The target is an OB domain-containing protein from Thermofilum.

Target sequence: MEIVLDAYLKVRVSEITLESIVSEGPNYYLVVSWKGLKLKTRKVCTVGFVESVSEGSRFTDVILGHEGALVLVRVWPDRSVHDSVAGISAGDAVKVLGTLRVFREQVYISPLVLRKVRPEYISEFVRRIEGDREAIFASLVERMPAGENTLKAGKSI

Starting binder, a nanobody numbered sequentially along its chain: QVQLVETGGGLVQAGGSLRLSCAASGRSISSYVLAWFRQAPGTEREFVALINNEDNAVYADSVKGRFVISRDNDKNMAYLQMNSLKSEDTAIYYCGANERLLGTFTKKADGYDYWGQGTQVTVSS

Structure prediction before any mutation:
Amino acid sequence: MEIVLDAYLKVRVSEITLESIVSEGPNYYLVVSWKGLKLKTRKVCTVGFVESVSEGSRFTDVILGHEGALVLVRVWPDRSVHDSVAGISAGDAVKVLGTLRVFREQVYISPLVLRKVRPEYISEFVRRIEGDREAIFASLVERMPAGENTLKAGKSI
Amino acid sequence: QVQLVETGGGLVQAGGSLRLSCAASGRSISSYVLAWFRQAPGTEREFVALINNEDNAVYADSVKGRFVISRDNDKNMAYLQMNSLKSEDTAIYYCGANERLLGTFTKKADGYDYWGQGTQVTVSS
Repeated sequence: MEIVLDAYLKVRVSEITLESIVSEGPNYYLVVSWKGLKLKTRKVCTVGFVESVSEGSRFTDVILGHEGALVLVRVWPDRSVHDSVAGISAGDAVKVLGTLRVFREQVYISPLVLRKVRPEYISEFVRRIEGDREAIFASLVERMPAGENTLKAGKSI
Repeated sequence: QVQLVETGGGLVQAGGSLRLSCAASGRSISSYVLAWFRQAPGTEREFVALINNEDNAVYADSVKGRFVISRDNDKNMAYLQMNSLKSEDTAIYYCGANERLLGTFTKKADGYDYWGQGTQVTVSS
């Protein structure tokens, strides 16, 4: 059963892989397998430690790492989130909210929010992933009329 | 398929330098993530460094500031410049590649599909 979300799904960095991304028209979706379900979303929320910050002429790349997995976060200079990059250095714990993009077979997050967090927040975030997914599923089931088989949790815009 | 061959290993005194080379054949590496791992006897393969197709590099903490990964796509080569070598750097060094970035951008060995045979680096005290 596939549930399409119109909300930021908490995910581990390790769940963001090219193999887990599907394209539909101009959009890229992450598909996360969870308890026999497929959670599908354009919007991700994740955490990790900054491995590097590389400032280029066109954008700034931040490599975010957690549990040996890495994700590229690409910040364009004309976005309001760009100001947040100046306060971020290698070793910092950060939280990112954004949408997924693919360029030259490289997955990256286009961030809406990128901010420092306490290092302890990383483990707190990870502990909440399962509970958030259970709450999403429980909320979907509570809104379904009796006798319906499958509904999407949200709609693409 | 890409084939990888490491060269440049050898015996070197502590504090010395070596440059490892990884020659790729069969396919261009220009879209690949390339990595160096190492393995000492009785241990698992340990991440050393990686470089993606946009030249972003990531290093293990134990080598940061001493080792430099690079690539030359025109020559289909990857390199590891190793400076200020220590006895704990003694290991077989392996070049790994992730085909078409289908896996994760990762420090984990299981994220790399292609491997060379390895080259021995021995650092004497």

All structures and effects on binding described here are computed predictions, not measurements.

## Variant 1: Phe105Trp

The prediction is that Phe105Trp leaves binding essentially unchanged. In the binder's CDR3, Phe105 lies against the target's Ile63 and Leu70, both on strands, and shares a backbone hydrogen bond with Leu70. Tryptophan keeps the nonpolar contacts but loses that bond, while the binder's Leu101 leaves target Gln106. The larger ring appears to offer no net advantage, so the starting design remains the current lead.

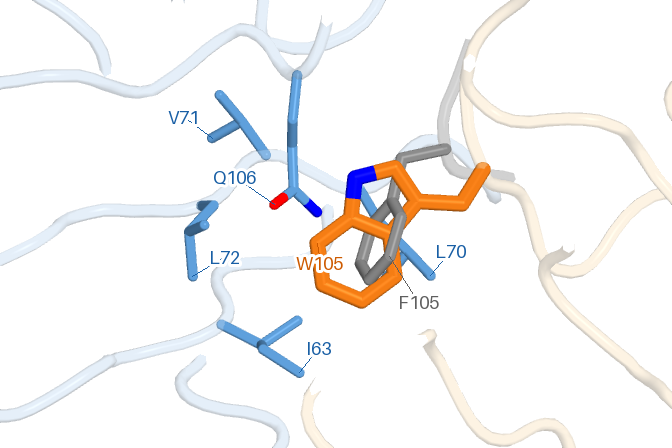
Phe105Trp, with the old side chain in gray, the new one in orange, and target residues including Ile63 and Leu70 in blue. These views use one predicted model apiece and draw its polar contacts as dashes; the discussion ignores those that don't recur across predictions.

## Variant 2: Leu102Phe

For Leu102Phe, predicted binding stays level with the current lead. The binder's Leu102, also in CDR3, only grazes the target's helical Leu18 and Glu19. Phenylalanine reaches them no better, which probably explains the tie. Leucine stays.

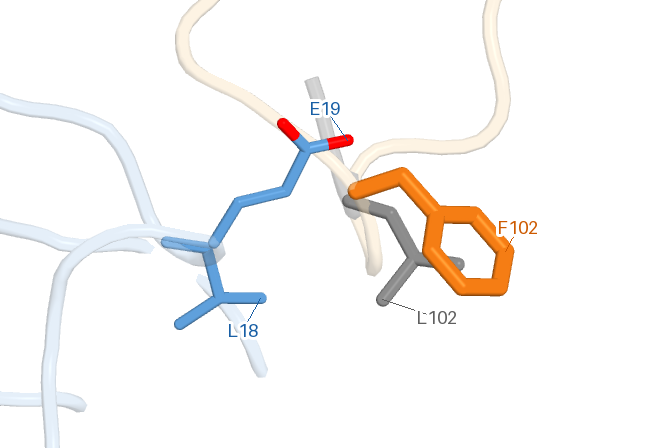
Leu102Phe beside target Leu18 and Glu19.

## Variant 3: Leu102Ile

Should Leu102Ile be made, recognition of the target is expected to continue much as before. Isoleucine retains only a faint contact with target Glu19, and the binder's Leu101 slips off target Gln106. Reshaping a hydrocarbon side chain that is so little engaged seems to matter little, and the mutation is not kept.

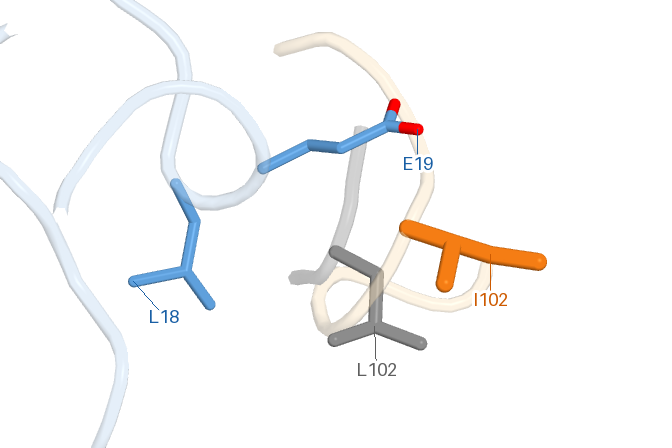
Leu102Ile near target Leu18 and Glu19.

## Variant 4: Phe105Leu

With Phe105Leu, the binder is modelled to hold the target about as well as the current lead does. Phenylalanine's contacts with target Ile63 and Leu70 disappear, backbone bond included, and leucine merely brushes target Ala69. Elsewhere, the binder's Asn56 gains a hydrogen bond to target Ser54. The tie suggests that the aromatic ring is dispensable, although the current lead retains it.

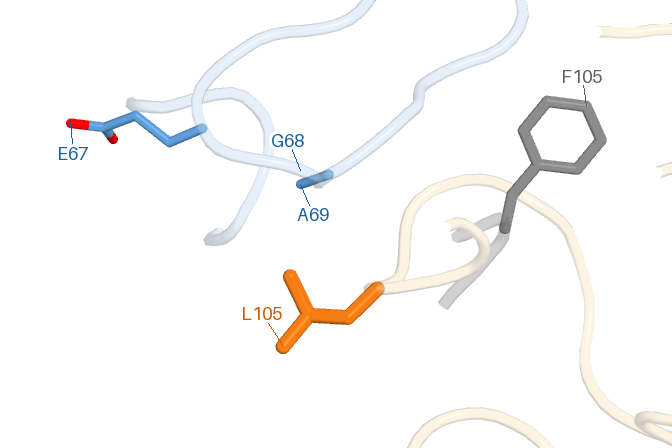
Phe105Leu near target Glu67, Gly68 and Ala69, with the old binder laid onto the new pose.

## Variant 5: Leu102His

The prediction is that Leu102His strengthens binding. Where leucine hardly reached the target's helix, histidine rests against its Leu18, although the binder's Leu101 loses contact with target Glu105 and Gln106. A ring that is both flat and polar may suit a site where a hydrophobic residue adjoins the acidic Glu19 better than leucine, isoleucine or phenylalanine does. This variant becomes the current lead.

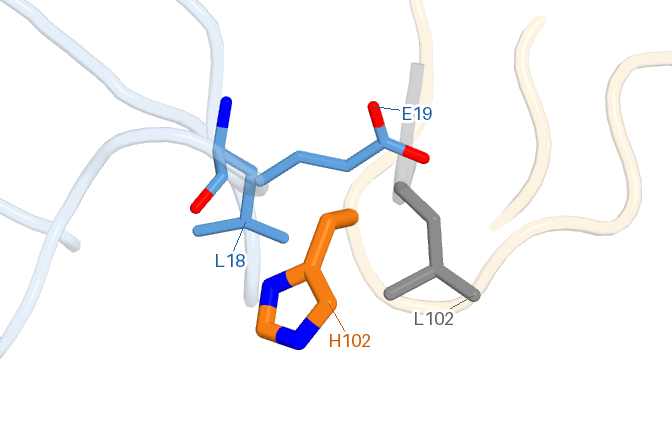
Leu102His alongside target Leu18 and Glu19.

## Variant 6: Asn52Leu

For Asn52Leu, predicted binding improves on the current lead. In CDR2, the binder's Asn52 donates or accepts a hydrogen bond with target Gln106; leucine instead meets target Ile63, a natural hydrophobic partner.

The pose also shifts. The binder's Asn56 settles against target Asp61, and its Arg100 exchanges a salt bridge with target Glu19 for contact with Glu105 and a hydrogen bond to Gln106. Binder Asn53 loses its bond to the backbone of target Arg104, and binder Glu54 its salt bridge to target Arg74. The gain may therefore reflect the whole rearrangement as much as the new leucine contact. Leu52 is carried forward with His102.

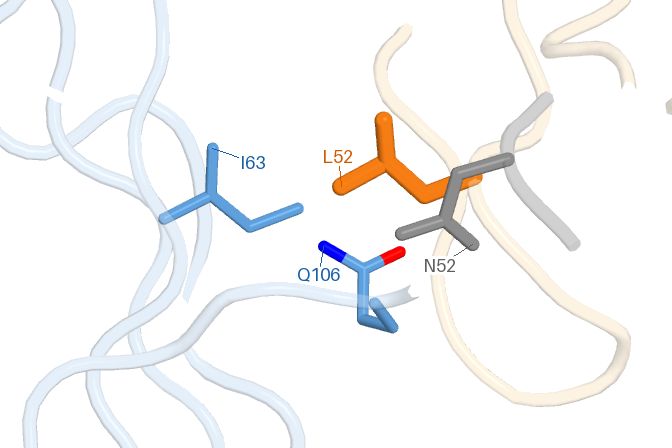
Asn52Leu with target Ile63 and Gln106.

## Variant 7: Leu52Val

Should Leu52Val be made, recognition of the target is expected to deteriorate. Valine no longer reaches target Ile63 and only skims Gln106. The binder's CDR3 loosens too: Arg100 leaves target Glu105, Thr104 leaves target Ala69, and Leu101 loses a backbone hydrogen bond with target Glu19. Position 52 apparently needs reach as well as hydrophobicity, so leucine stays.

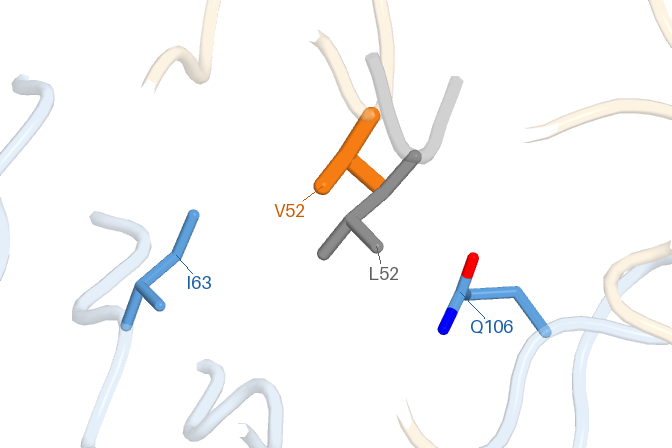
Leu52Val with target Ile63 and Gln106.

## Variant 8: Thr106Val

With Thr106Val, the binder is modelled to hold the target more loosely. Its CDR3 residue Thr106 hydrogen-bonds to the backbone of Gly68, in a target loop. Valine has nearly the same shape but carries a methyl in place of the hydroxyl. The bond is lost, and the binder's Lys108 also comes away from that glycine. Such a close substitution points to the hydroxyl as the useful feature, and threonine is retained.

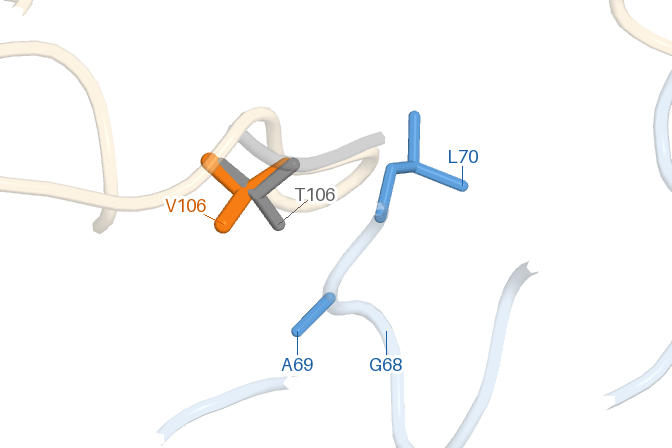
Thr106Val beside target Gly68, Ala69 and Leu70.

## Variant 9: Phe105Tyr

The prediction is that Phe105Tyr makes little difference to binding. In the current lead, the binder's Phe105 touches target Leu70 and Gln106. Tyrosine preserves the packing and backbone bond with Leu70, gives up Gln106 and adds a hydrogen bond to the backbone of target Val107. These changes may roughly cancel, and the mutation is not adopted.

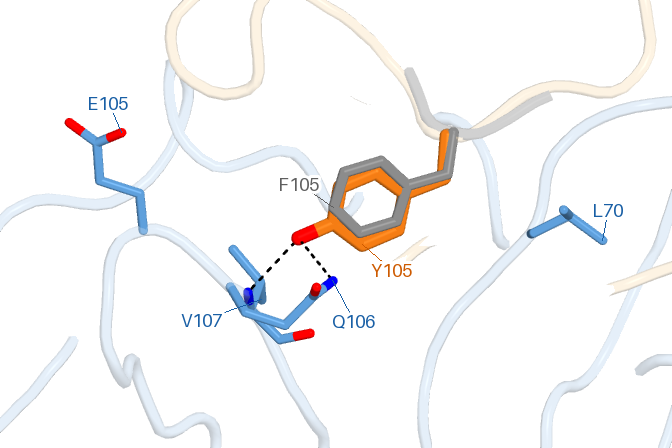
Phe105Tyr among target Leu70, Glu105, Gln106 and Val107.

## Variant 10: Asn56Ile

For Asn56Ile, predicted binding remains comparable to the current lead. The binder's Asn56, in CDR2, hydrogen-bonds to target Asp61 and lies against both that residue and Ile63. Isoleucine trades these contacts for target Leu72.

Other contacts reshuffle: binder Leu52 moves from target Ile63 to Gln106, binder Phe105 gains target Ile63 and Val71, and binder Leu50 and Thr104 leave target Leu70 and Ala69, respectively. New nonpolar contacts plausibly offset the losses without exceeding them. Asparagine stays.

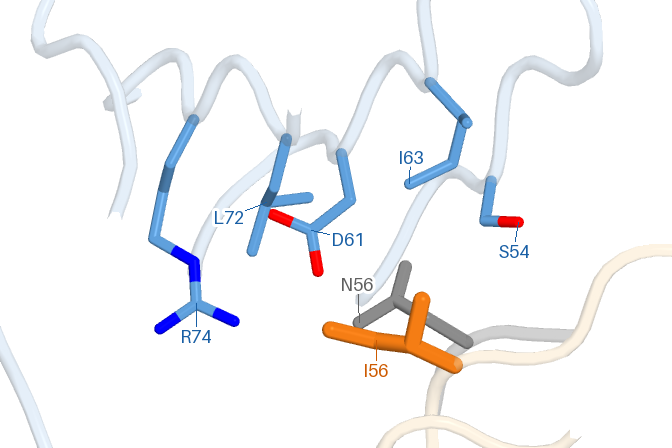
Asn56Ile near target Asp61, Ile63 and Leu72.

## Variant 11: Asn56Lys

Should Asn56Lys be made, recognition of the target is expected to weaken. Lysine forms a salt bridge with target Asp61, but neither it nor the binder's Leu52 now touches target Ile63, although binder Phe105 does. The binder's Arg100 also loses target Glu105 and Gln106. An attractive charge pair seems insufficient to pay for these disturbances, and the current lead stands.

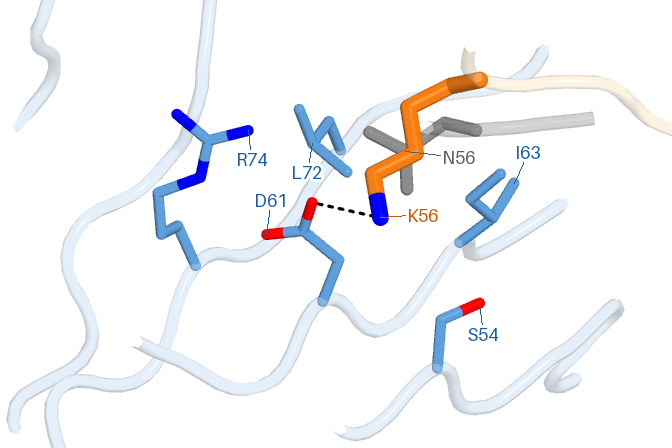
Asn56Lys near target Asp61 and Ile63.

## Variant 12: Phe105Gly

With Phe105Gly, the binder is modelled to hold the target more tightly. Removing the side chain sacrifices packing on target Leu70 and Gln106, yet the backbone hydrogen bond with Leu70 survives. The binder's Thr104 moves from target Ala69 to Leu70, which binder Lys107 releases. At the target's helix, Glu19 gains contact with binder Leu101 and a hydrogen bond from binder His102.

Tryptophan, leucine and tyrosine all roughly matched phenylalanine here. Glycine's small size and flexibility may let CDR3 settle in a way that none of those bulky residues permits. Gly105 joins Leu52 and His102 in the current lead.

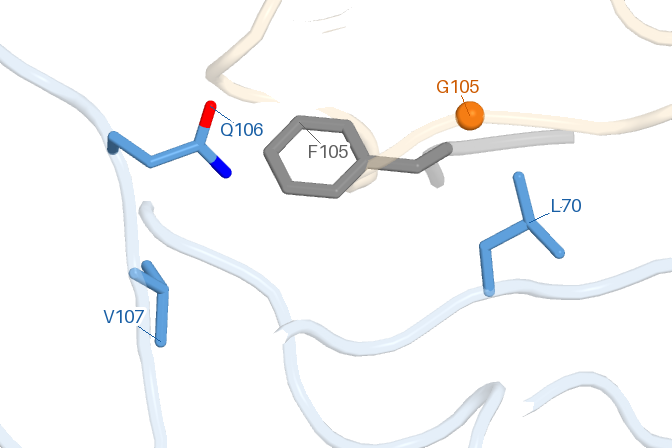
Phe105Gly with target Leu70, Gln106 and Val107.

## Variant 13: Asn56His

The prediction is that Asn56His weakens binding. Histidine reproduces asparagine's hydrogen bond to target Asp61 and its packing on Asp61 and Ile63, so the local contacts do not explain the result. The cost may lie farther away: although binder Asn53 gains a bond to target Gln106, binder Ser31 loses its bond to target Glu105, and binder Arg100 lets go of both target residues. Asn56 is retained.

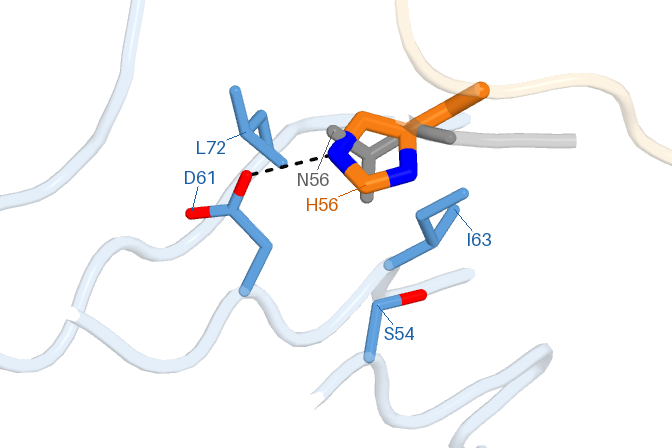
Asn56His near target Ser54, Asp61, Ile63 and Leu72.

## Variant 14: His102Leu

For His102Leu, predicted binding falls below that of the current lead. Restoring leucine removes the hydrogen bond to target Glu19 and leaves only glancing contacts with target Glu105, Gln106 and Val107. Binder Leu101 no longer packs on Glu19, and binder Arg100 loses its target partners.

New contacts from binder Asn53, Val58 and Lys108, to target Gln106, Leu70 and Glu67 respectively, apparently do not compensate. Histidine is thus favored over leucine both before and after the changes at binder positions 52 and 105, and it stays.

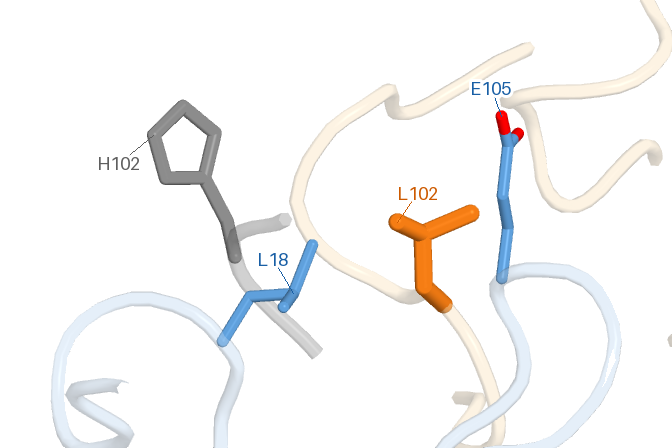
His102Leu near target Leu18 and Glu105, with the old binder laid onto the new pose.

## Variant 15: Thr106Tyr

Should Thr106Tyr be made, recognition of the target is expected to deteriorate sharply. Tyrosine touches target Leu70 and has a backbone-to-backbone bond with Gly68 in place of threonine's bond. However, binder Arg100 detaches from target Glu105 and Gln106, and binder Leu101 loses its backbone bond with target Glu19.

Tyrosine's hydroxyl sits at the far end of a large ring, which may displace the rest of CDR3. Together with the valine result, this suggests a need for a small residue with a hydroxyl near the main chain. Thr106 remains.

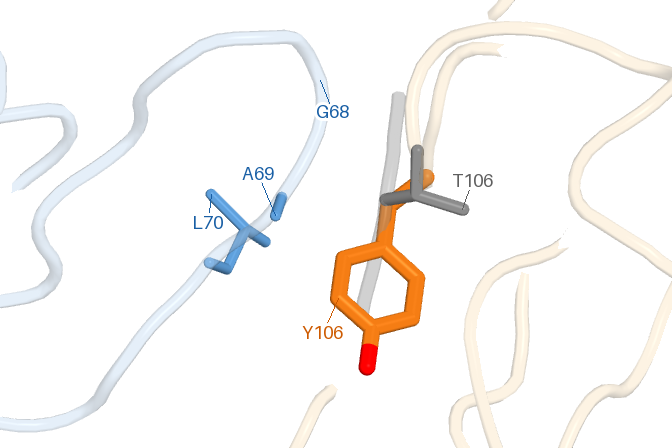
Thr106Tyr beside target Gly68, Ala69 and Leu70.

## Variant 16: Leu101Asn

With Leu101Asn, the binder is modelled to hold the target less tightly. Its CDR3 residue Leu101 lies against target Leu18 and Glu19 and shares a backbone hydrogen bond with the latter. Polar asparagine makes only slight contact with target Thr17 and Leu18. Binder His102 loses its bond to Glu19 and binder Arg100 leaves target Glu105 and Gln106, though binder Val58 gains target Leu70. Leucine probably helps seat this stretch of CDR3 on the helix, and it is kept.

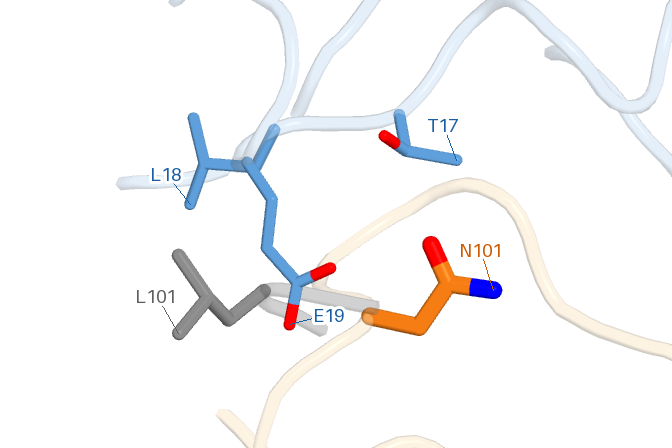
Leu101Asn near target Thr17, Leu18 and Glu19.

## The final design

The best design is variant 12, which carries Asn52Leu/Leu102His/Phe105Gly. Its predicted binding is far better than that of the starting nanobody, and its interface is modelled with confidence.

Final sequence: QVQLVETGGGLVQAGGSLRLSCAASGRSISSYVLAWFRQAPGTEREFVALILNEDNAVYADSVKGRFVISRDNDKNMAYLQMNSLKSEDTAIYYCGANERLHGTGTKKADGYDYWGQGTQVTVSS

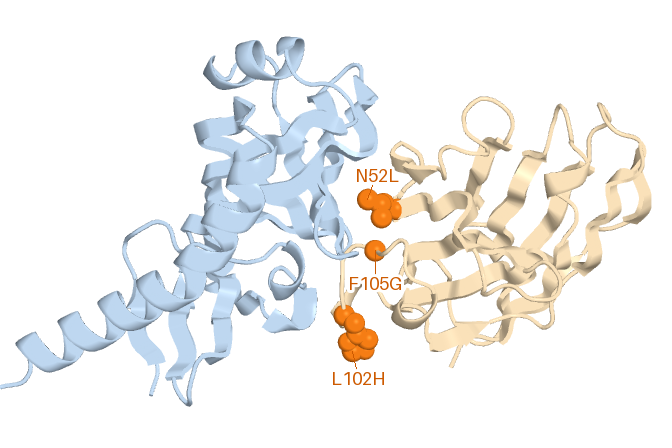
The final complex, with the target in pale blue, the binder in pale orange and the side chains that differ from the start as orange spheres.

## What the target asks of a binder

On the target's strands, the predictions favor a nonpolar side chain with leucine's reach at binder position 52, facing Ile63. Asparagine suits position 56, beside target Asp61, and isoleucine does about as well. Binder Leu50 on target Leu70, Val58 on target Glu51 and Ile63, and the salt bridge from Lys107 to target Glu51 also contribute contacts, but no mutation tests them.

Along the target's Gly68 to Val71 segment, the predictions favor a close approach with bonds to the backbone: glycine at binder position 105, threonine at 106, and the untested Thr104 resting on target Leu70 and Val71. At the target's helix, they favor hydrophobic leucine at 101, against Leu18 and Glu19, followed by histidine at 102 to hydrogen-bond with Glu19.

They disfavor shortening binder residue 52 to valine, placing lysine or histidine at 56, putting asparagine at 101, returning 102 to leucine, and removing the hydroxyl or, above all, introducing bulky tyrosine at 106. Most of these mutations also loosen binder Arg100 from the target's Glu105 and Gln106, so a promising local contact is best judged together with what happens across the rest of the interface.